Client: A tryptophan on a target loop stands out at this site, with a second tryptophan and some greasy helical surface also in play. The target is a glycosyltransferase subfamily 4-like N-terminal domain-containing protein from Actinomyces.

Target sequence: MRVTIVTTWFPTHRSPGLGVFVARHAASMAAAGHDIRVVHLASASVDDGVRRDRVMGLPVVRLPMSLSRPHEVLAARRELMALTHGSDVVHTHAVSTLLPYALGRPRQPWLHTEHWSGIAQRGAELGSLARAGAQVVLRLERRPDVVTTVSDQLAADLRAYRPEGEILTVPNEVTMPEEPAPRRSVELGRDTLRIVGIGGLIERKRPDLAVEAVAALAQQGVPARLTWVGGGPLADRCTDLATDLGVDLELTGQLPGDQVQQVLADSDLFLVPTLAETFFLGAAEAVAAGRPVVTSDRGAHTSFLDPSVSEIVSQDNPAAWARAVVDVMGRCTDLTARDIQNTLPRAFSPSQVARSYGRAYEAAIAQYSRSY

Starting minibinder, 69 residues: MNAFDRIVQRLNEEFGEVPLPPWTVIILVTKMFFYGALNPDITDDQMVEAMVNDEDVREHARYEVRKAQ

This is the structural model for those sequences.
């Protein structure tokens, strides 16, 4: 199909990491045989002035659209109507892309993908004024022919704002190496175990507990090192704690997806003692890379993590986390990277996600034909 | 104190009393959605800092204060 993707998240020269997940998704749809064009609605906070570009081989048109400048919203609407001409489907990402269409929908079948509605999930805590504003904005979710969300939970939350009309769940795609790197043969207690964590260096991810778990492993005679991919306010705290406990810690900062895949390939085990997750892409990526997982029971990931390749820890003490590491490594001794990867739902693969969006496009076309 | 009220408090401290007509509330909420979707792991503290340093939010806050004077 000819699809114009409209998004406020997309890589720029100023912010090359911005919305890489939309760019990867667009590339996956193009690899599936769709003719993909991207229109990036760039606010002043992200705009680099480049109006025509290519990202991952895809043609991109960038339009300035700062909400503080209402004339840009109106101009973006006019340009969008022209740029989407001849498309079979218009596919919008993020609620902010609904604003140019507030006074009139696209002339094509319209799919909208919502990635996060934290205000909807936190709405009771926002106070009456913010909730009123969120009600106005989220009622725009009624306008697309079909809405997709990344989880059943988000779909259920969004139903309050879209009481009628189709909402489909299409999960995040997970990179699944065709040939996952072979697992190292690690003898616990002799070889240094290479542990990786991925995510923000924030209280919710508890990277400090991960450092303490590595220290607890060392106290049990199991040498290990920790590599943490991501940045955040706890960086100095984790570094100081690692020094105090004698833990070999490497903080990489934020990495591009191919470098994250390389860090996973070089690791023996993924460990993130998270306090809460909606999907937990990092855990899914670890399994897809053929690495066992140790994590908490606090999120939707408990539904996709197979007990044969994962250990779920409910305790907060570092010794419990160290025991879980030893237990999962022992359980996975004879498993190949492929065996571990095969426990992940196939529905998360880029090709299966692309097929699910193809079905969502067909649903949007059918709904459009019924209404117009 | 919720993140939205903290954002408003921080903007008031920097720019003076920022009026909150409906469009201003829509801008703030929509930008909170933008940052939350960009970083699903975002904390309230990180949200407040991202919002008060956002060029569009700052430009709009200055505009509303100037318009009110």
């Amino acid at each position: 199909m000819r699809v114009t993707i409209v998004t406020t998240w997309f890589p720029t020269h100023r912010s090359p990491g911005l919305g890489v997940f939309v760019a990867r998704h667009a590339a996956s749809m193009a690899a599936a045989g769709h003719d993909i064009r991207v229109v990036h609605l760039a606010s002043a906070s992200v705009d680099d002035g480049v109006r025509r570009d290519r990202v991952m081989g895809l043609p991109v048109v960038r339009l300035p659209m700062s909400l503080s400048r209402p004339h840009e919203v109106l101009a973006a609407r006019r340009e969008l109507m022209a740029l989407t001409h001849g498309s079979d489907v218009v596919h919008t990402h993020a609620v902010s892309t609904l604003l140019p269409y507030a006074l009139g929908r696209p002339r094509q079948p319209w799919l909208h993908t919502e990635h996060w509605s934290g205000i909807a999930q936190r709405g009771a805590e926002l106070g009456s004024l913010a909730r009123a504003g969120a009600q106005v904005v989220l009622r725009l979710e009624r306008r697309p022919d079909v809405v997709t969300t990344v989880s059943d939970q988000l779909a259920a939350d969004l139903r309050a704002y879209r009481p009628e009309g189709e909402i489909l769940t299409v999960p995040n795609e997970v990179t699944m190496p065709e040939e996952p790197a072979p697992r190292r043969s690690v003898e616990l207690g002799r070889d240094t175990l290479r542990i990786v964590g991925i995510g923000g260096l924030i209280e919710r991810k508890r990277p400090d507990l991960a450092v303490e778990a590595v220290a607890a492993l060392a106290q049990q005679g199991v040498p290990a090192r920790l590599t943490w991919v991501g940045g955040g306010p706890l960086a100095d705290r984790c570094t100081d704690l690692a020094t105090d406990l004698g833990v070999d810690l490497e903080l990489t900062g934020q990495l591009p997806g191919d470098q994250v895949q390389q860090v996973l390939a070089d690791s023996d085990l993924f460990l993130v003692p998270t306090l809460a997750e909606t999907f937990f892409l990092g855990a899914a990526e670890a399994v897809a890379a053929g690495r066992p997982v140790v994590t908490s029971d606090r999120g939707a990931h408990t539904s996709f993590l197979d007990p044969s390749v994962s250990e779920i820890v409910s305790q907060d003490n570092p010794a419990a986390w160290a025991r879980a590491v030893v237990d999962v490594m022992g359980r996975c001794t004879d498993l190949t990277a492929r065996d571990i990867q095969n426990t992940l739902p196939r529905a998360f693969s880029p090709s299966q996600v692309a097929r699910s969006y193809g079905r969502a496009y067909e649903a949007a076309i059918a709904q459009y034909s019924r209404s117009y | 104190m919720n993140a939205f009220d903290r954002i408003v408090q921080r903007l008031n401290e920097e720019f003076g009393e920022v009026p909150l007509p409906p469009w201003t509330v829509i801008i703030l909420v929509t930008k909170m959605f933008f940052y939350g979707a960009l970083n699903p792991d975002i904390t309230d503290d990180q949200m407040v800092e991202a919002m008060v340093n956002d060029e569009d939010v700052r430009e709009h806050a200055r505009y509303e204060v100037r318009k009110a004077q």

Consultant: All the structures and outcomes here are computed, not measured. Each variant edits the baseline, the best binder so far, and is compared with it.

Client: Is Leu20Val + Gly36Arg a predicted improvement?

Consultant: No, it's on par, so the baseline stays. Shortening loop residue 20 loses its contact with the target's Leu129. In helix 2, Gly36 only grazes the target's Trp116, whereas arginine forms a salt bridge with Glu125. Loss and gain may cancel.

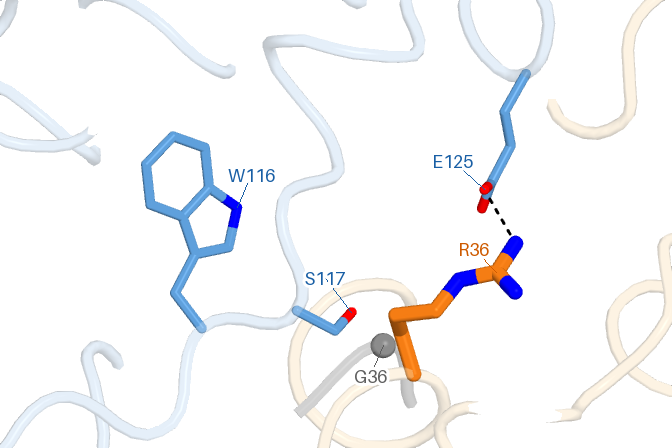
Gly36Arg near Trp116, Ser117 and Glu125, with the old side chain gray, the new one orange and target residues blue. Each close-up shows one of several predicted models, with close polar atoms joined by dashes; a bond that most other predictions lack is treated as absent in the text.

Client: Is predicted binding gained or reduced with Ile42Arg + Asp56Ser?

Consultant: Greatly reduced, and the binder has no reliable placement. In the baseline, loop residue Ile42 hydrogen-bonds through its backbone to the target's Arg122, and Asp56 in helix 4 bonds to the target's Ser43, Ala44 and Ser66. A new arginine might repel Arg122, but neither edit can be blamed alone.

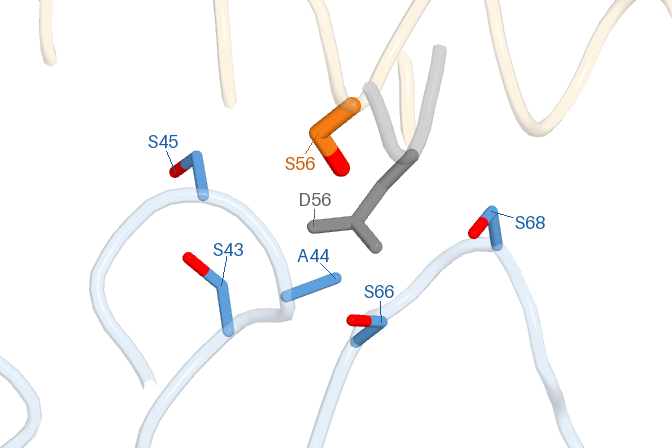
Asp56Ser near the target's Ser43, Ala44, Ser45, Ser66 and Ser68.

Client: Does Phe34Thr weaken the modelled interaction?

Consultant: No, it tightens, and this becomes the baseline. Phe34 in helix 2 lies against the target's Thr8 and Trp9. Threonine keeps only Trp9, while the binder's Ala37 gains contact with the target's Trp116. A smaller side chain may let the helix settle more comfortably.

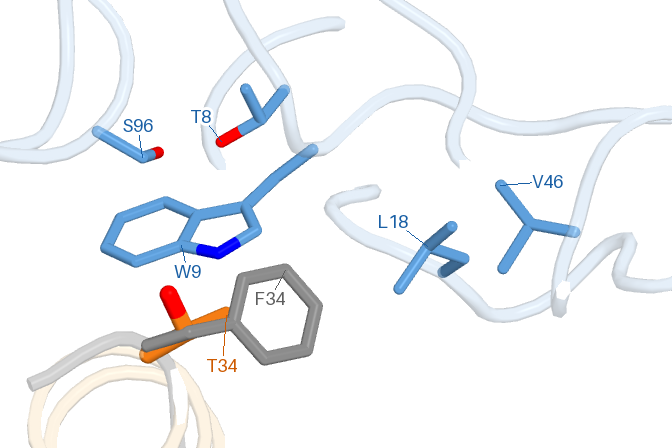
Phe34Thr with the target's Thr8, Trp9, Leu18 and Ser96.

Client: Does Thr43Asn improve on that in the predictions?

Consultant: No, it's a step backward. The binder's loop residue Thr43 rests on the target's Ile202 and Pro233, while asparagine finds no lasting partner. Nearby, the binder's Asp41 loses its hydrogen bond to the target's Gly200 backbone. Threonine's methyl group probably suits this nonpolar patch better than an amide does.

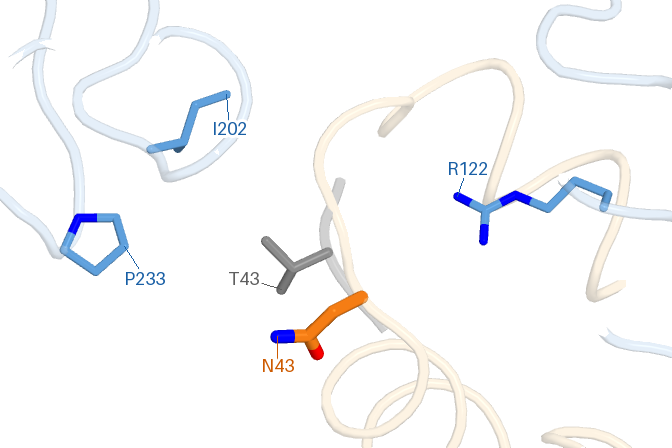
Thr43Asn near the target's Arg122, Ile202 and Pro233.

Client: Is binding expected to rise or fall with Asp44Glu?

Consultant: Neither, so Asp44 stays. This helix 3 aspartate forms a salt bridge with the target's Arg122 while sitting near the like-charged Glu125. The longer glutamate loses the bridge and keeps that unfavorable neighbor. Small contact gains elsewhere may compensate, or the bridge may matter little.

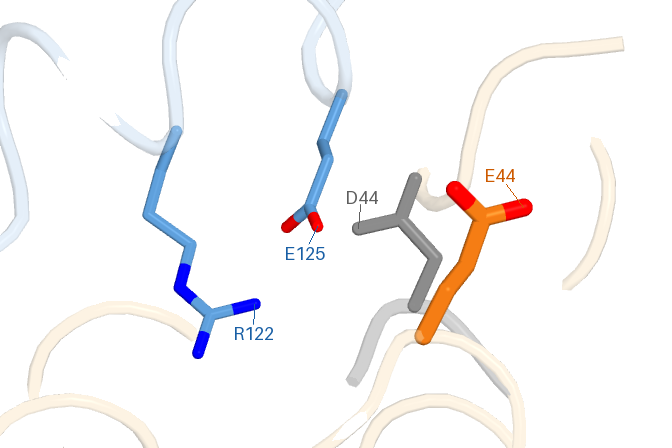
Asp44Glu with the target's Arg122 and Glu125.

Client: Does Phe4Arg + Phe33Leu weaken predicted binding?

Consultant: Yes, it does. In helix 1, arginine keeps Phe4's contact with the target's Ala130 and adds Leu126, though it brings charge to a greasy surface. In helix 2, leucine keeps the target's Val95 and Trp116 but loses Ala134 and Leu138. Poorer filling of that pocket is plausible, but either edit could be responsible.

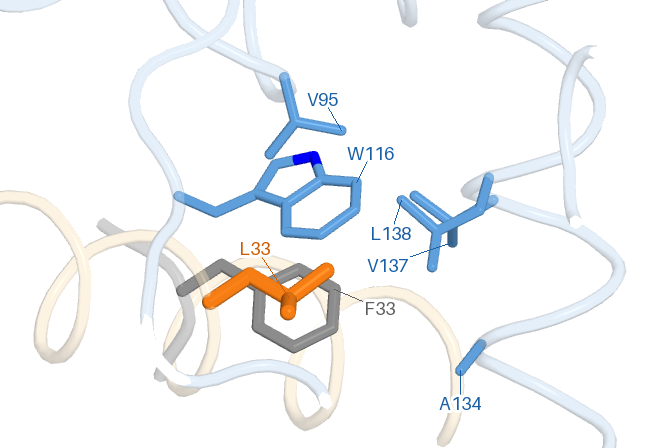
Phe33Leu among the target's Val95, Trp116, Ala134, Val137 and Leu138.

Client: Is Leu38Ala computed to be an improvement?

Consultant: No, it's a setback. Leu38 in helix 2 spans the target's Trp9 and Leu18, while alanine reaches only Trp9. Covering both hydrophobic residues seems to take a longer side chain.

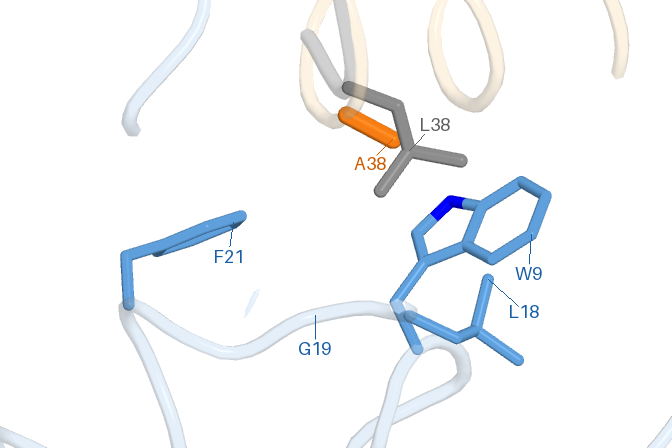
Leu38Ala near the target's Trp9, Leu18, Gly19 and Phe21.

Client: Is predicted binding gained or reduced with Phe33Ile?

Consultant: Neither; it's about unchanged, and Phe33 stays. Isoleucine keeps the target's Val95, Trp116 and Leu138, trading Ala134 for Ile119. The pocket apparently accepts a nonaromatic side chain that covers it well enough.

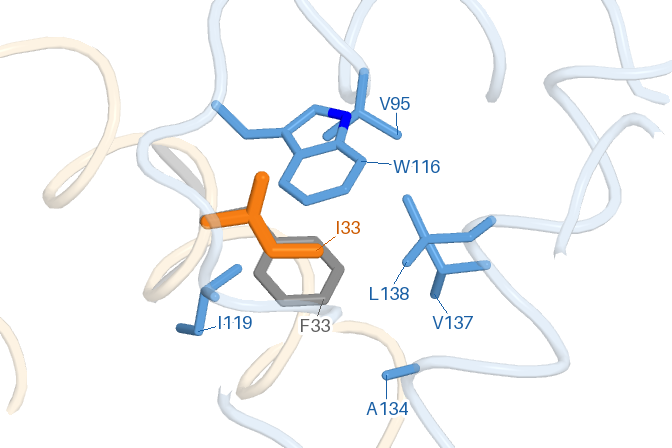
Phe33Ile among the target's Val95, Trp116, Ile119, Ala134, Val137 and Leu138.

Client: Does Asp56Gly loosen the modelled interaction?

Consultant: Yes, it weakens it. Asp56's hydrogen bonds to the target's Ser43, Ser66 and Ala44 backbone disappear, and glycine merely brushes Ser68. The binder's Asp41 also slips off the target's Gly200 and Ile202. Glycine has no polar side chain to offer this serine-rich surface, and its flexibility may unsettle helix 4.

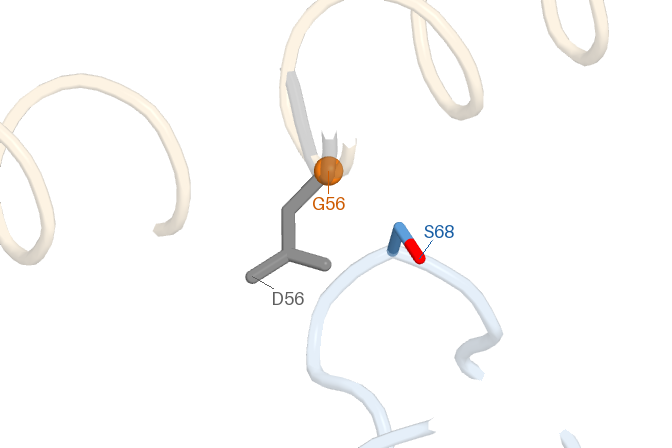
Asp56Gly near the target's Ser68, with the old binder laid onto the new pose.

Client: Is His60Arg a predicted improvement?

Consultant: Yes, and it joins Thr34 in the baseline. Both side chains at this helix 4 position rest on the target's Ser68, and the binder's Glu59 now does too. Arginine's length and helix preference may help, but the contacts don't clearly explain the gain.

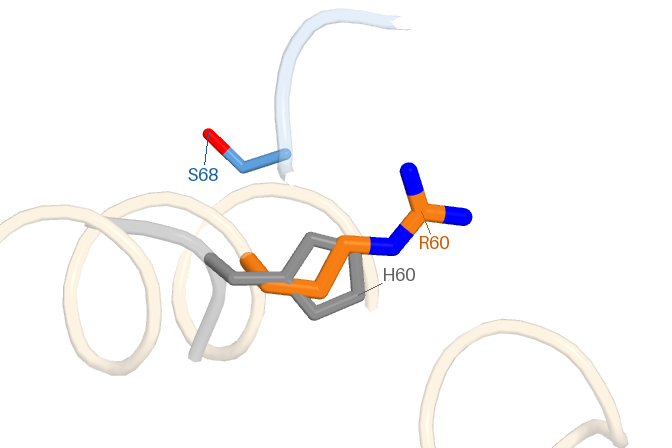
His60Arg beside the target's Ser68.

Client: Is binding expected to rise or fall with Thr24Leu + Ile27Leu?

Consultant: It rises, and both helix 2 edits carry forward. Residue 24 has no lasting target contact before or after, and residue 27 stays against the target's Leu67. Elsewhere, the binder's Asp56 gains a hydrogen bond to the target's Ser68, and Arg60 reaches the target's Pro70. Leucine favors helices, so the effect may be indirect, and this variant can't apportion the credit.

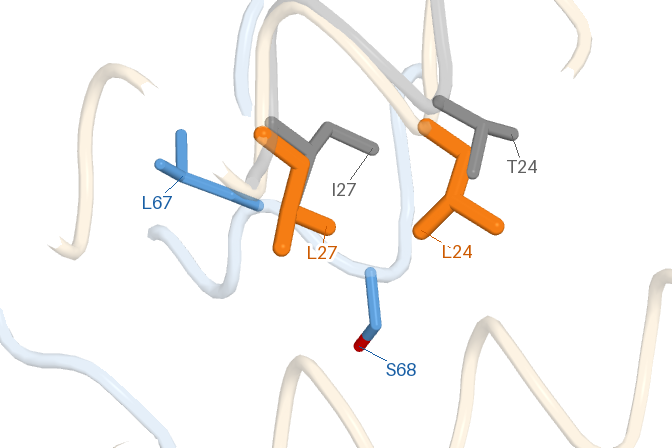
Thr24Leu + Ile27Leu near the target's Leu67 and Ser68.

Client: Does Leu27Val + Arg60Pro weaken the computed interaction?

Consultant: Yes, it weakens it. Valine still touches the target's Leu67, but proline loses Arg60's hydrogen bond to the Ser68 backbone and its contact with Pro70. The binder's Trp23 also loses its bond to the target's Leu67 backbone and its contacts with Pro70 and Val73. Proline may distort helix 4, though valine could contribute too.

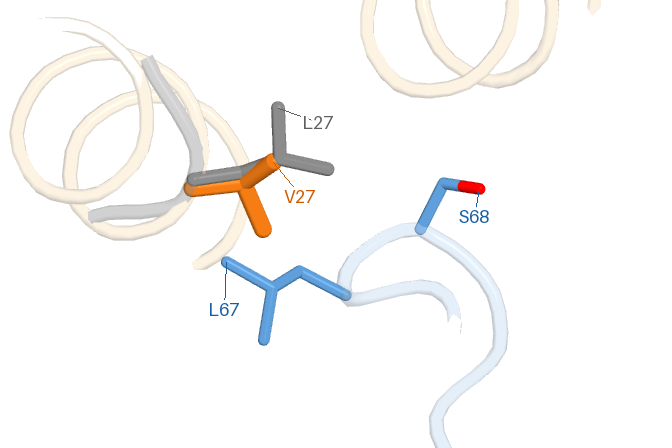
Leu27Val near the target's Leu67 and Ser68.

Client: Is Thr34Ser + Asp56Ser predicted to improve on the baseline?

Consultant: No, it's level, and neither edit is kept. Ser34 only skims the target's Trp9, where threonine makes firm contact. Ser56 gives up the hydrogen bonds to the target's Ser66 and Ser68 for glancing contacts. Those bonds therefore look dispensable here, which points toward Ile42Arg in the earlier large loss, although the baseline has changed since.

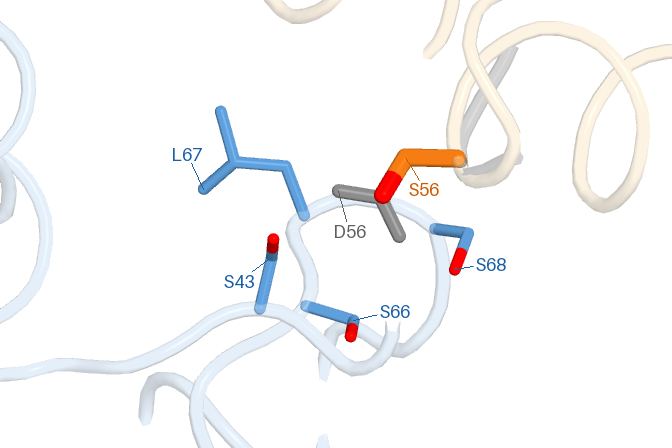
Asp56Ser near the target's Ser43, Ser66, Leu67 and Ser68.

Client: On this baseline, is predicted binding gained or reduced with Phe33Ile?

Consultant: Neither, so phenylalanine remains. Isoleucine retains the target's Val95, Trp116, Ile119 and Leu138 while losing Ala134 and Val137. Both isoleucine variants reach Ile119 and Leu138, which the leucine variant misses, so shape may matter more than aromaticity.

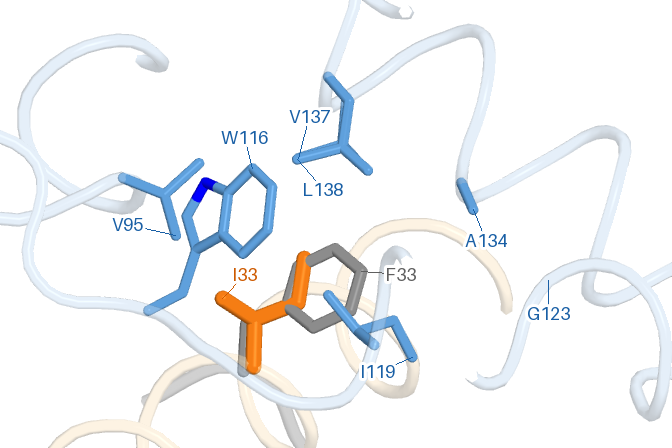
Phe33Ile with the target's Val95, Trp116, Ile119, Ala134, Val137 and Leu138.

Client: Does Thr30Val weaken the modelled interaction?

Consultant: No, it's essentially unaffected, and Thr30 stays. In helix 2, both side chains sit against the target's Leu67, Ser96 and Leu99. Valine adds Val137, a contact the binder's Phe33 loses. The two have similar shapes, so threonine's hydroxyl appears unnecessary.

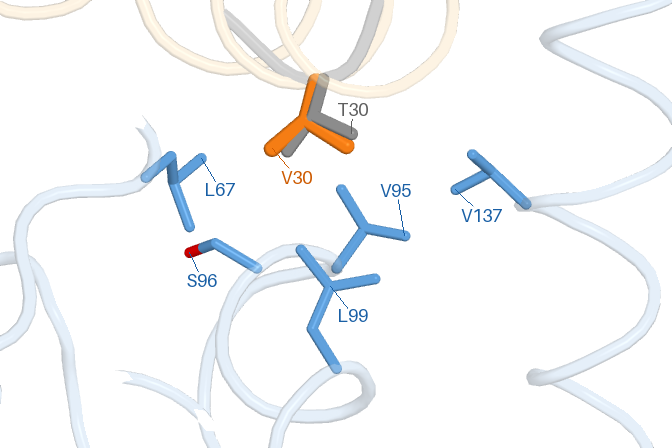
Thr30Val among the target's Leu67, Val95, Ser96, Leu99 and Val137.

Client: Is Leu27Ile an improvement in the predictions?

Consultant: No, it's on par, so Leu27 stays. Either isomer covers the target's Leu67, although with isoleucine the binder's Asp56 loses the target's Ser68 and Arg60 loses Pro70. Since this reversal costs nothing evident, Thr24Leu probably supplies the earlier pair's benefit, perhaps by steadying helix 2.

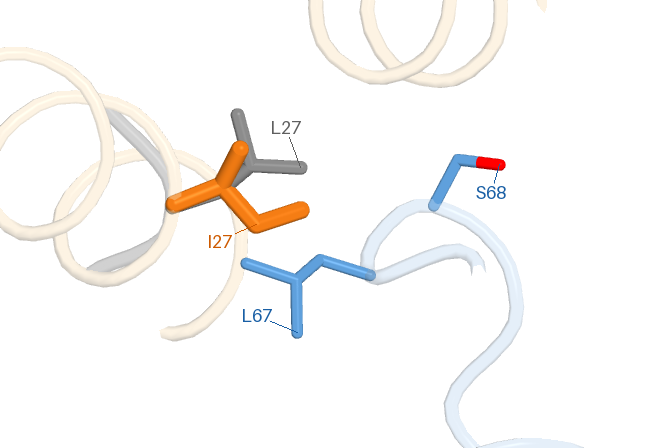
Leu27Ile near the target's Leu67 and Ser68.

Client: Which design comes out best overall?

Consultant: The one carrying Thr24Leu + Ile27Leu + Phe34Thr + His60Arg. It is predicted to bind far better than the start, with a confidently modelled interface.

Final sequence: MNAFDRIVQRLNEEFGEVPLPPWLVILLVTKMFTYGALNPDITDDQMVEAMVNDEDVRERARYEVRKAQ

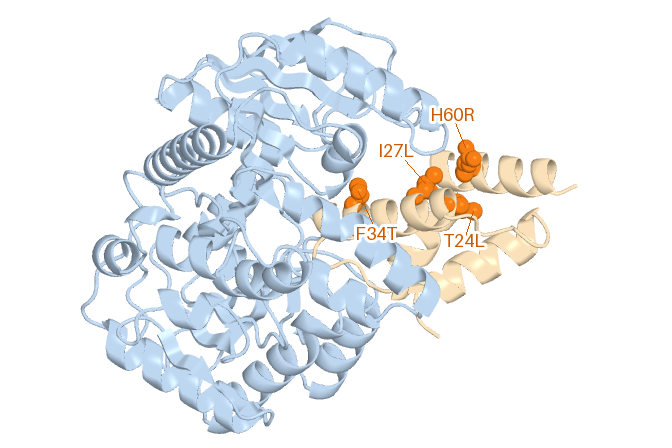
The whole final complex, target pale blue and binder pale orange, with side chains that differ from the start as orange spheres.

Client: So what does this target want from a binder?

Consultant: The predictions favor a largely hydrophobic helix 2 at the center. Binder position 33 takes phenylalanine or isoleucine for the pocket lined by the target's Val95, Trp116, Ile119 and Leu138. Position 34 does better with small threonine than phenylalanine beside the target's Trp9, while 38 needs leucine's reach to Leu18. Threonine or valine suits 30, and leucine or isoleucine suits 27, both against the target's Leu67, which the binder's Trp23 also holds. Leucine seems useful at 24 despite making no steady contact.

Around that center, they favor threonine at binder position 43 against the target's Ile202 and Pro233, and arginine at 60 by Ser68 and Pro70. Position 56 takes aspartate, with serine tolerated in one pairing. The binder's Asp41 forms salt bridges with the target's Arg204 and Lys205, though no variant edits it.

They disfavor alanine at 38, asparagine at 43 and glycine at 56. Arginine at 4 or 42, leucine at 33, valine at 27 and proline at 60 also warrant caution, though each appears only in a paired edit.